The target was an HMA domain-containing protein.

Target sequence: METLDHIHVFKTNLGLVCPNCEVHKLLDALDEISDWNVDCEDVDCVLRVVSEKLRPTTIINIIKSFGYECAELQ

Starting nanobody (VHH), numbered sequentially along the chain: QVQLVESGGGLAQAGGSLRLSCAASGRISLTIYTAWFRQPPGKEREFVAAGFRFDGDTYYADSVKGRFTISRDNAKNTVYLQMNSLKPEDTAVYYCAANTRGSPDYEYYYDYWGQGTQVTVSS

Structure prediction before any mutation:
Amino acid sequence: METLDHIHVFKTNLGLVCPNCEVHKLLDALDEISDWNVDCEDVDCVLRVVSEKLRPTTIINIIKSFGYECAELQ
Amino acid sequence: QVQLVESGGGLAQAGGSLRLSCAASGRISLTIYTAWFRQPPGKEREFVAAGFRFDGDTYYADSVKGRFTISRDNAKNTVYLQMNSLKPEDTAVYYCAANTRGSPDYEYYYDYWGQGTQVTVSS
Repeated sequence: METLDHIHVFKTNLGLVCPNCEVHKLLDALDEISDWNVDCEDVDCVLRVVSEKLRPTTIINIIKSFGYECAELQ
Repeated sequence: QVQLVESGGGLAQAGGSLRLSCAASGRISLTIYTAWFRQPPGKEREFVAAGFRFDGDTYYADSVKGRFTISRDNAKNTVYLQMNSLKPEDTAVYYCAANTRGSPDYEYYYDYWGQGTQVTVSS
């Protein structure tokens, strides 16, 4: 029962500009992320990241490094 | 394109310390790890230490663990390698490298490399 602990969900303002080439490229390039997606039709632009190793705060730092907002959804 | 410039190499006595710097410039937004590799005389280049750009995670080769410390100054886009308790076997050319994908310690994933700085440790 470990798969649910590896799914991290965030409210963002990534918007319909996802695929932003840089943030998309970075998320695809991290071996620590096994899967990710953004629900661009959600008003919260929900980002889902599947990772065993990355903590939510680290994912927030990644997203913020591109100038976006990002906060954990529980 | 990412440019990396090492500095701080030189001569040290066994038991001494040196601090290496790696200043990064250019398109650093996609870099993930910044690492130090070293090539001892007559040997293959080997991993020394790496830092993850987005948090404080660090990785060390067993041979330097507890003696070397990697750190980062995000305002200056500079990564440091503090080398303490130096041994003659630490003598090598030290390279700074950055990757845009993959793992922290696998040399094949590092696409950007500095020119190297010589560290020589005498007994």

All structures and binding outcomes below are a model's in silico predictions, not measurements.

## Mutant 1

The starting design, the first baseline, received Y to E at position 33 (CDR1) and F to W at position 52 (CDR2). Y33 had hydrogen-bonded to target E32, and F52 had rested against target L30, L54 and T58. The predicted interaction lost much of its strength, and no reliable pose emerged. Repulsion from target E32 or crowding by the larger ring could have been responsible.

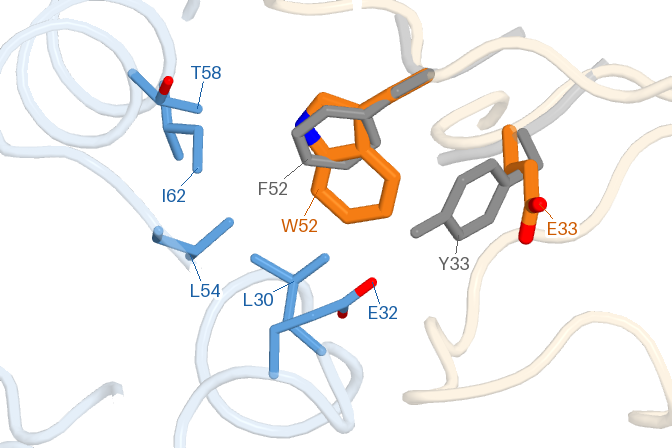
Y to E at position 33 and F to W at position 52, overlaid on the baseline pose near target L30, E32, L54 and T58, with old side chains gray, new ones orange and target residues blue. Each close-up shows one of several predicted models, with close polar atoms joined by dashes; the text goes by what most predictions agree on, which may be fewer bonds.

## Mutant 2

The edit was T to E at position 100 (CDR3), where threonine had grazed target A29. Judged against the baseline, it conferred improved predicted binding and was carried forward. E100 made the same marginal contact, so the contacts did not explain the gain.

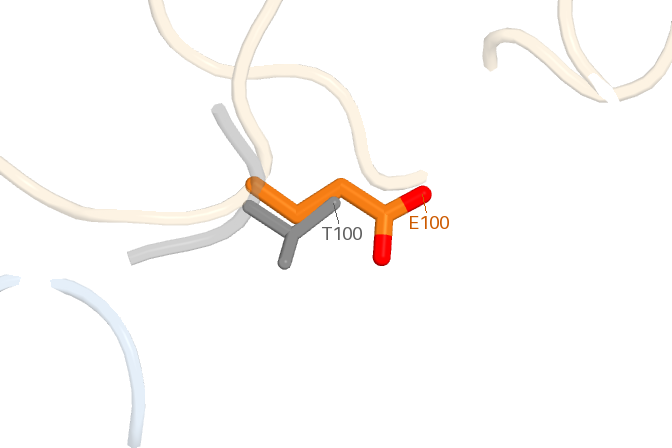
T to E at position 100, with no target residue close enough to draw.

## Mutant 3

L to N at position 30 (CDR1) was paired with R to L at position 101 (CDR3). Binder L30 had lain against target E22 and K25, while R101 had only brushed target A29. The mutant was predicted to bind far less strongly and was dropped. Its placement was uncertain, perhaps because asparagine could not replace leucine along the aliphatic stems of those charged side chains, although the two edits were not separated.

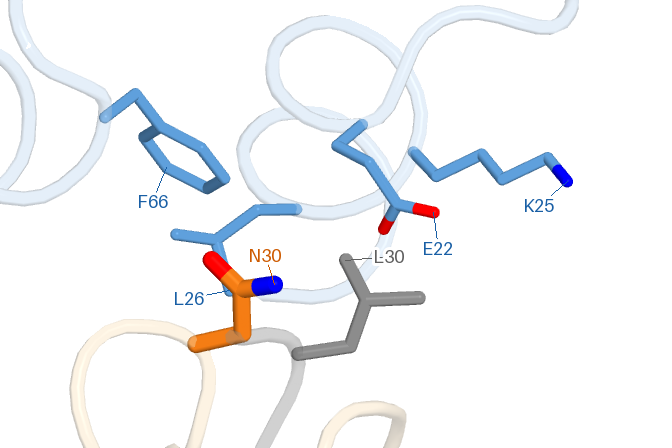
L to N at position 30, near target E22, K25, L26 and F66.

## Mutant 4

The edits were S to Y at position 29 (CDR1), F to L at position 52 and D to G at position 57 (CDR2). S29 had hydrogen-bonded to target E22, F52 had contacted target L30 and T58, and D57 had skimmed target R55. The modelled interaction weakened sharply against the baseline, which was retained. No dependable pose was found; losing the aromatic surface of F52 was one possible cause.

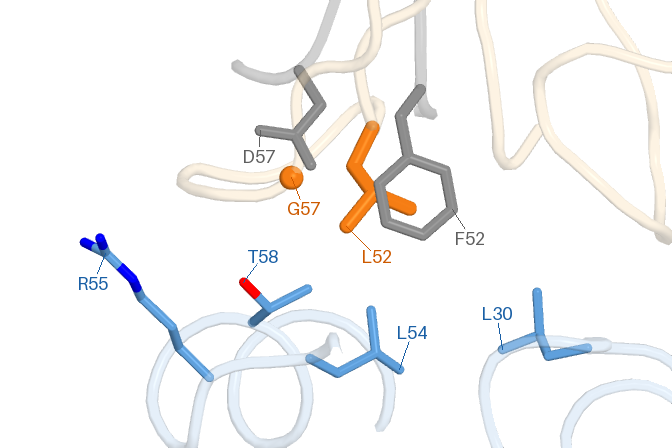
F to L at position 52 and D to G at position 57, near target L30, L54, R55 and T58.

## Mutant 5

The edit was S to K at position 103 (CDR3), where serine had made no lasting target contact. It conferred essentially no change in predicted binding, and the baseline kept serine. K103 formed a salt bridge with target D31, whose benefit may have been offset by the cost of desolvating and ordering a flexible, charged side chain.

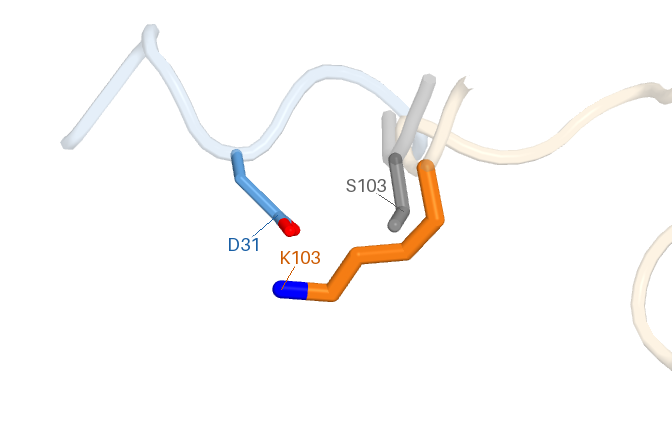
S to K at position 103, beside target D31.

## Mutant 6

This mutant combined I to L at position 32 (CDR1), F to N at position 54 (CDR2) and D to N at position 57. I32 had sat against target L26, A29 and L30. F54 had covered target L26, I62 and S65, with a backbone hydrogen bond to target N61, and D57 had lightly touched target R55. Binding was predicted to be far weaker, so the baseline stood. The model settled on no pose, plausibly because a small polar amide suited the largely hydrophobic patch poorly, though the other edits may have contributed.

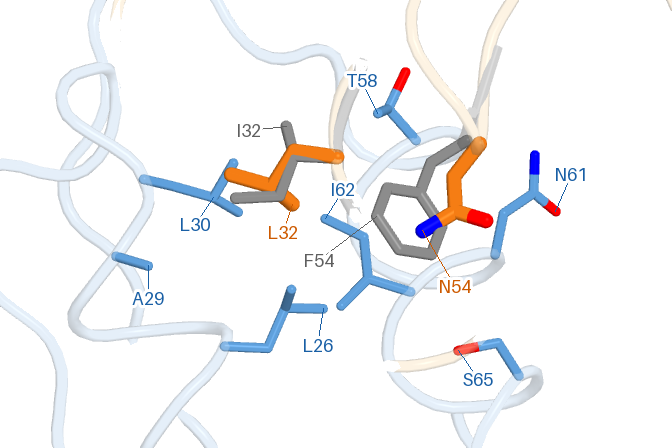
I to L at position 32 and F to N at position 54, overlaid on the baseline pose near target L26, A29, L30, I62 and S65.

## Mutant 7

The edits were I to H at position 32, Y to R at position 33 and G to Q at position 102 (CDR3). I32 had contacted target L26, A29 and L30, Y33 had only grazed target E32 in this baseline, and G102 had shared a backbone hydrogen bond with target A29. The predicted interaction lost a great deal of strength, and the edits were discarded. With no reliable pose, burial of a polar histidine and crowding at position 102 remained conjectures.

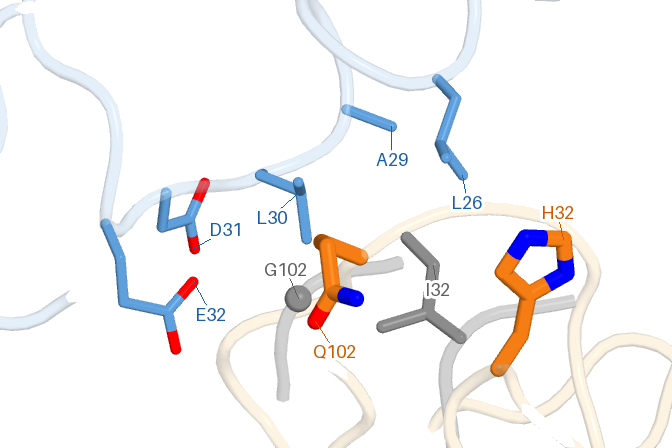
I to H at position 32 and G to Q at position 102, overlaid on the baseline pose near target L26, A29, L30, D31 and E32.

## Mutant 8

F to H at position 52 came with D to E at position 55 (CDR2) and G to R at position 102. F52 had contacted target L30 and T58, and G102 the backbone of target A29. D55 had formed a salt bridge with target R55 and hydrogen-bonded to target T58 while resting against it. Together the edits conferred greatly diminished predicted binding and were not kept. The binder could not be placed with confidence; added polarity at position 52 or longer side chains at the other sites may have spoiled the fit.

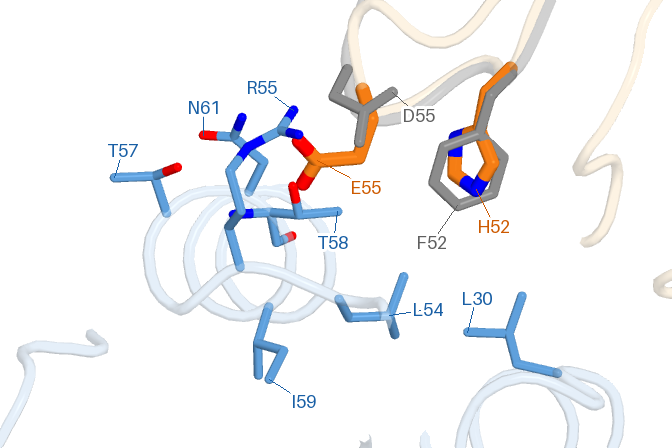
F to H at position 52 and D to E at position 55, overlaid on the baseline pose near target L30, L54, R55 and T58.

## Mutant 9

The edits were D to G at position 55 and E to D at position 100. D55 had engaged target R55 and T58, whereas E100 had scarcely reached target A29. The mutant was predicted to bind far less strongly than the baseline and was set aside. No clear pose emerged. Removal of the well-connected carboxylate at position 55 seemed the likelier cause, though this mutant did not isolate it.

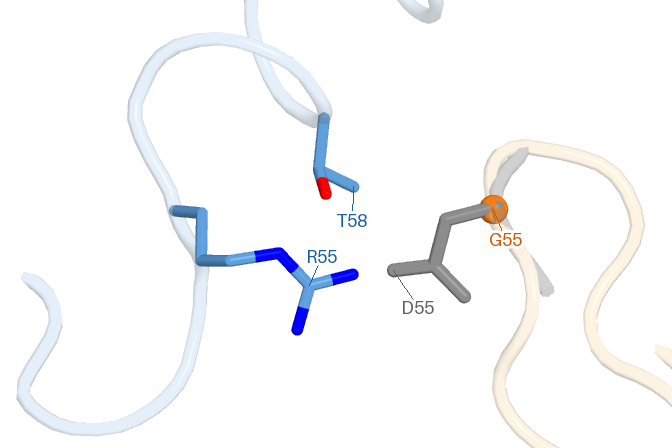
D to G at position 55, overlaid on the baseline pose near target R55 and T58.

## Mutant 10

G to S at position 102 was combined with S to K at position 103. G102 had bonded to the backbone of target A29, and S103 had lacked a steady partner. The predicted interaction gained strength, and this mutant became the baseline. S102 hydrogen-bonded to the backbone of target A29 and D31 and to target E32, and also nestled against D31, which K103 only brushed. Because the lysine alone had been neutral, the small hydroxyl side chain probably supplied the gain, although cooperation between the edits was not excluded.

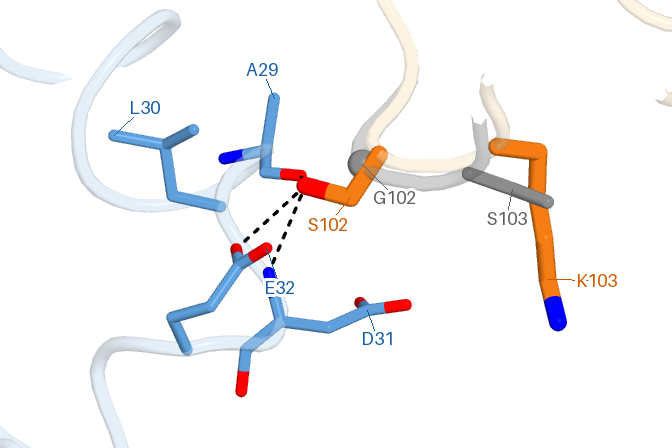
G to S at position 102 and S to K at position 103, near target A29, L30, D31 and E32.

## Mutant 11

The edit was S to L at position 102, where serine had hydrogen-bonded to target A29, D31 and E32. Judged against the baseline, it conferred much poorer predicted binding, and serine stayed. The pose became uncertain. Leucine has no hydroxyl and was probably too bulky, consistent with the mutants that carried glutamine or arginine here.

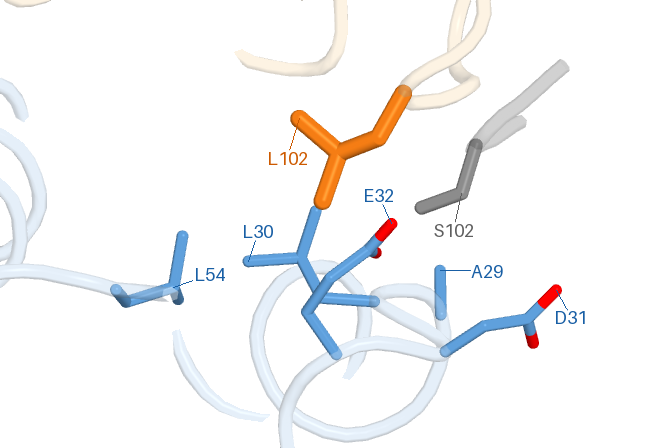
S to L at position 102, near target A29, L30, D31 and E32.

## Mutant 12

The edits were G to D at position 56 and D to T at position 57 in CDR2, and Y to E at position 108 in CDR3. None of the old residues had made steady target contact. The mutant was predicted to bind more strongly, and all three edits entered the baseline. D56 formed a salt bridge with target R55, and binder F54 gained packing against target N61, while T57 and E108 found no stable partner. A second carboxylate beside the arginine was a plausible reason, but was never tested alone.

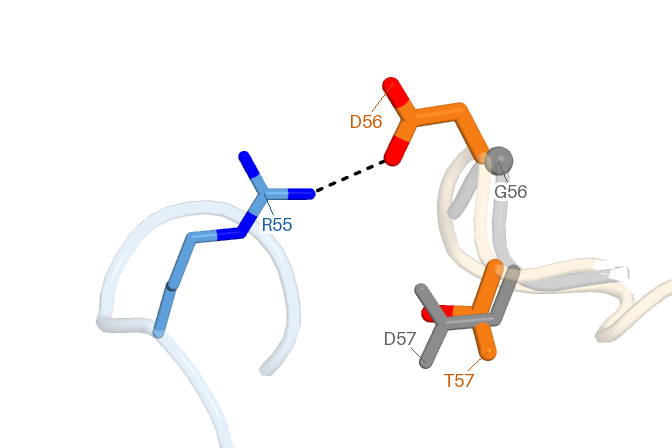
G to D at position 56 and D to T at position 57, near target R55.

## Mutant 13

D to G at position 55 was made alone, replacing the aspartate that had engaged target R55 and T58. The computed interaction lost much of its strength, and the baseline was unchanged. G55 held no steady contact, and binder F54 lost its packing against target N61. The neighboring D56 apparently could not substitute for D55, which may have both anchored and positioned the loop.

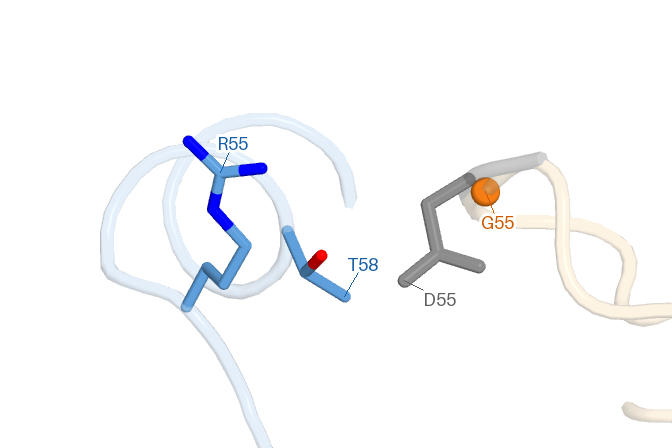
D to G at position 55, near target R55 and T58.

## Mutant 14

F to G at position 52 was paired with D to P at position 56. F52 had covered target L30, L54 and T58, and D56 had paired with target R55. The edits conferred greatly diminished predicted binding and were dropped. No trustworthy pose remained, possibly reflecting the lost ring, the lost charge or a loop reshaped by glycine and proline.

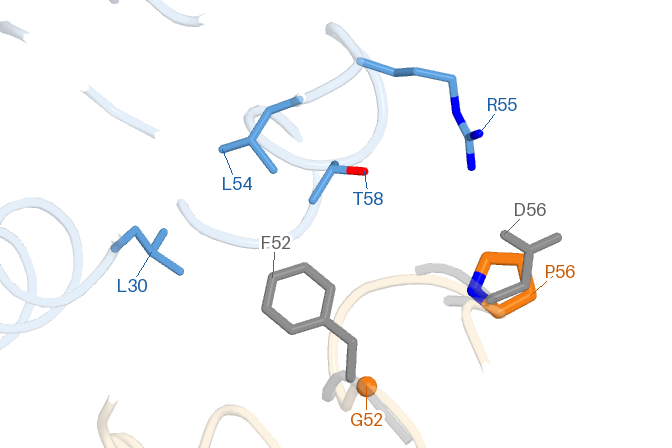
F to G at position 52 and D to P at position 56, near target L30, L54, R55 and T58.

## Mutant 15

The edits were S to N at position 29, D to E at position 55 and D to S at position 56. S29 had hydrogen-bonded to target E22, both aspartates had paired with target R55, and D55 had also engaged target T58. The mutant was predicted to bind far less strongly and was not adopted. N29 and E55 nevertheless kept their predecessors' contacts, and N29 added one with target F66; only S56 lost its partner. The missing salt bridge or strain from the longer glutamate may have mattered, but the contacts did not fully explain so large a loss.

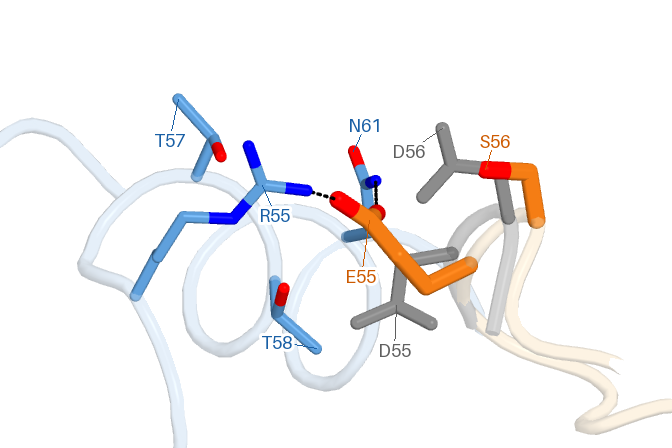
D to E at position 55 and D to S at position 56, near target R55, T57, T58 and N61.

## Mutant 16

The edit was L to F at position 30, where leucine had lain against target E22, K25 and L26. The predicted interaction lost strength against the baseline, which kept leucine. F30 still contacted target E22 and K25 but not L26, and binder S29 lost its hydrogen bond to target E22. The rigid ring probably fitted this helix less well and disturbed its neighbor.

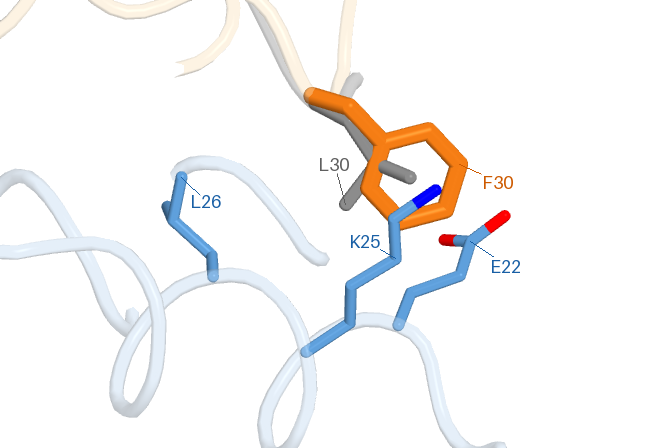
L to F at position 30, near target E22, K25 and L26.

## Mutant 17

This mutant carried S to Q at position 29, L to K at position 30 and F to G at position 52. S29 had bonded to target E22, binder L30 had contacted target E22, K25 and L26, and F52 had covered target L30, L54 and T58. The edits conferred far weaker predicted binding, and the baseline stood. The pose was unresolved, plausibly because hydrophobic side chains were removed from two loops at once.

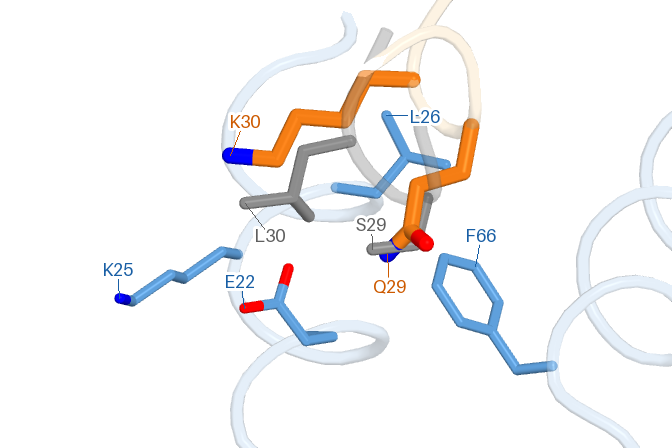
S to Q at position 29 and L to K at position 30, near target E22, K25, L26 and F66.

## Mutant 18

The edit was F to H at position 54, where phenylalanine had rested on target L26, N61, I62 and S65. The mutant was predicted to bind far less strongly and was discarded. H54 kept the backbone hydrogen bond to target N61, but its packing shrank to target I62 alone. The smaller, more polar ring probably covered the patch too poorly, in line with the mutant carrying asparagine here.

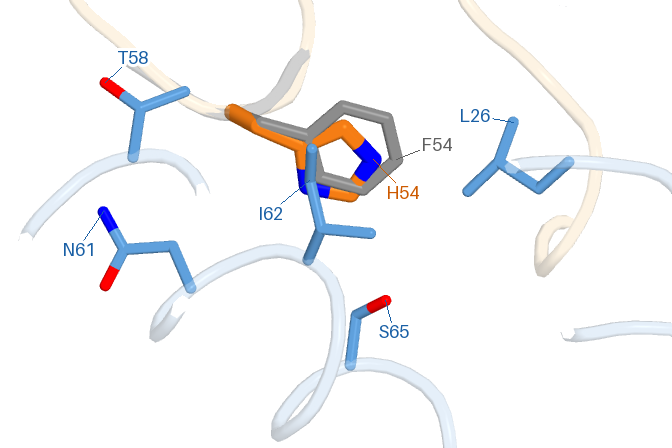
F to H at position 54, near target L26, N61, I62 and S65.

## Final design

Mutant 12 was the best design overall, with predicted binding far stronger than that of the start. It carried G to D at position 56, D to T at position 57, T to E at position 100, G to S at position 102, S to K at position 103 and Y to E at position 108. Its interface was modelled with confidence and included a salt bridge from K103 to target D31.

Final sequence: QVQLVESGGGLAQAGGSLRLSCAASGRISLTIYTAWFRQPPGKEREFVAAGFRFDDTTYYADSVKGRFTISRDNAKNTVYLQMNSLKPEDTAVYYCAANERSKPDYEEYYDYWGQGTQVTVSS

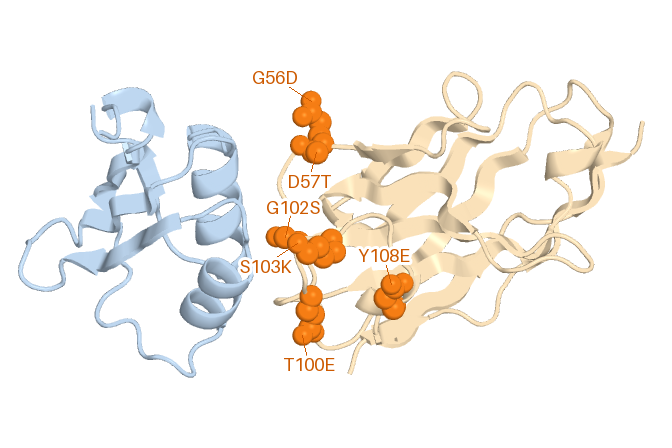
The final complex, with the target pale blue, the binder pale orange and side chains that differ from the start as orange spheres.

## What the predictions favored

The predictions favored hydrophobic binder residues against the target's helices: leucine at position 30, isoleucine at 32 and phenylalanine at 52 and 54, together covering target L26, L30, T58 and I62. Single edits supported positions 30 and 54, whereas the case for 32 and 52 rested on contacts and combined edits.

Around this core, short polar side chains were preferred: aspartate at 55 for target R55 and T58, probably a second aspartate at 56, and serine at 102 for target A29, D31 and E32. Serine at 29 supplied a hydrogen bond to target E22. Glutamate at 100 helped for no evident reason, while lysine at 103 added a salt bridge with no predicted gain on its own.

The changes to avoid were a smaller, polar side chain at 54, loss of the aspartate at 55, bulk at 102 and, less severely, phenylalanine at 30. Every mutant that replaced F52 also fared far worse in the predictions.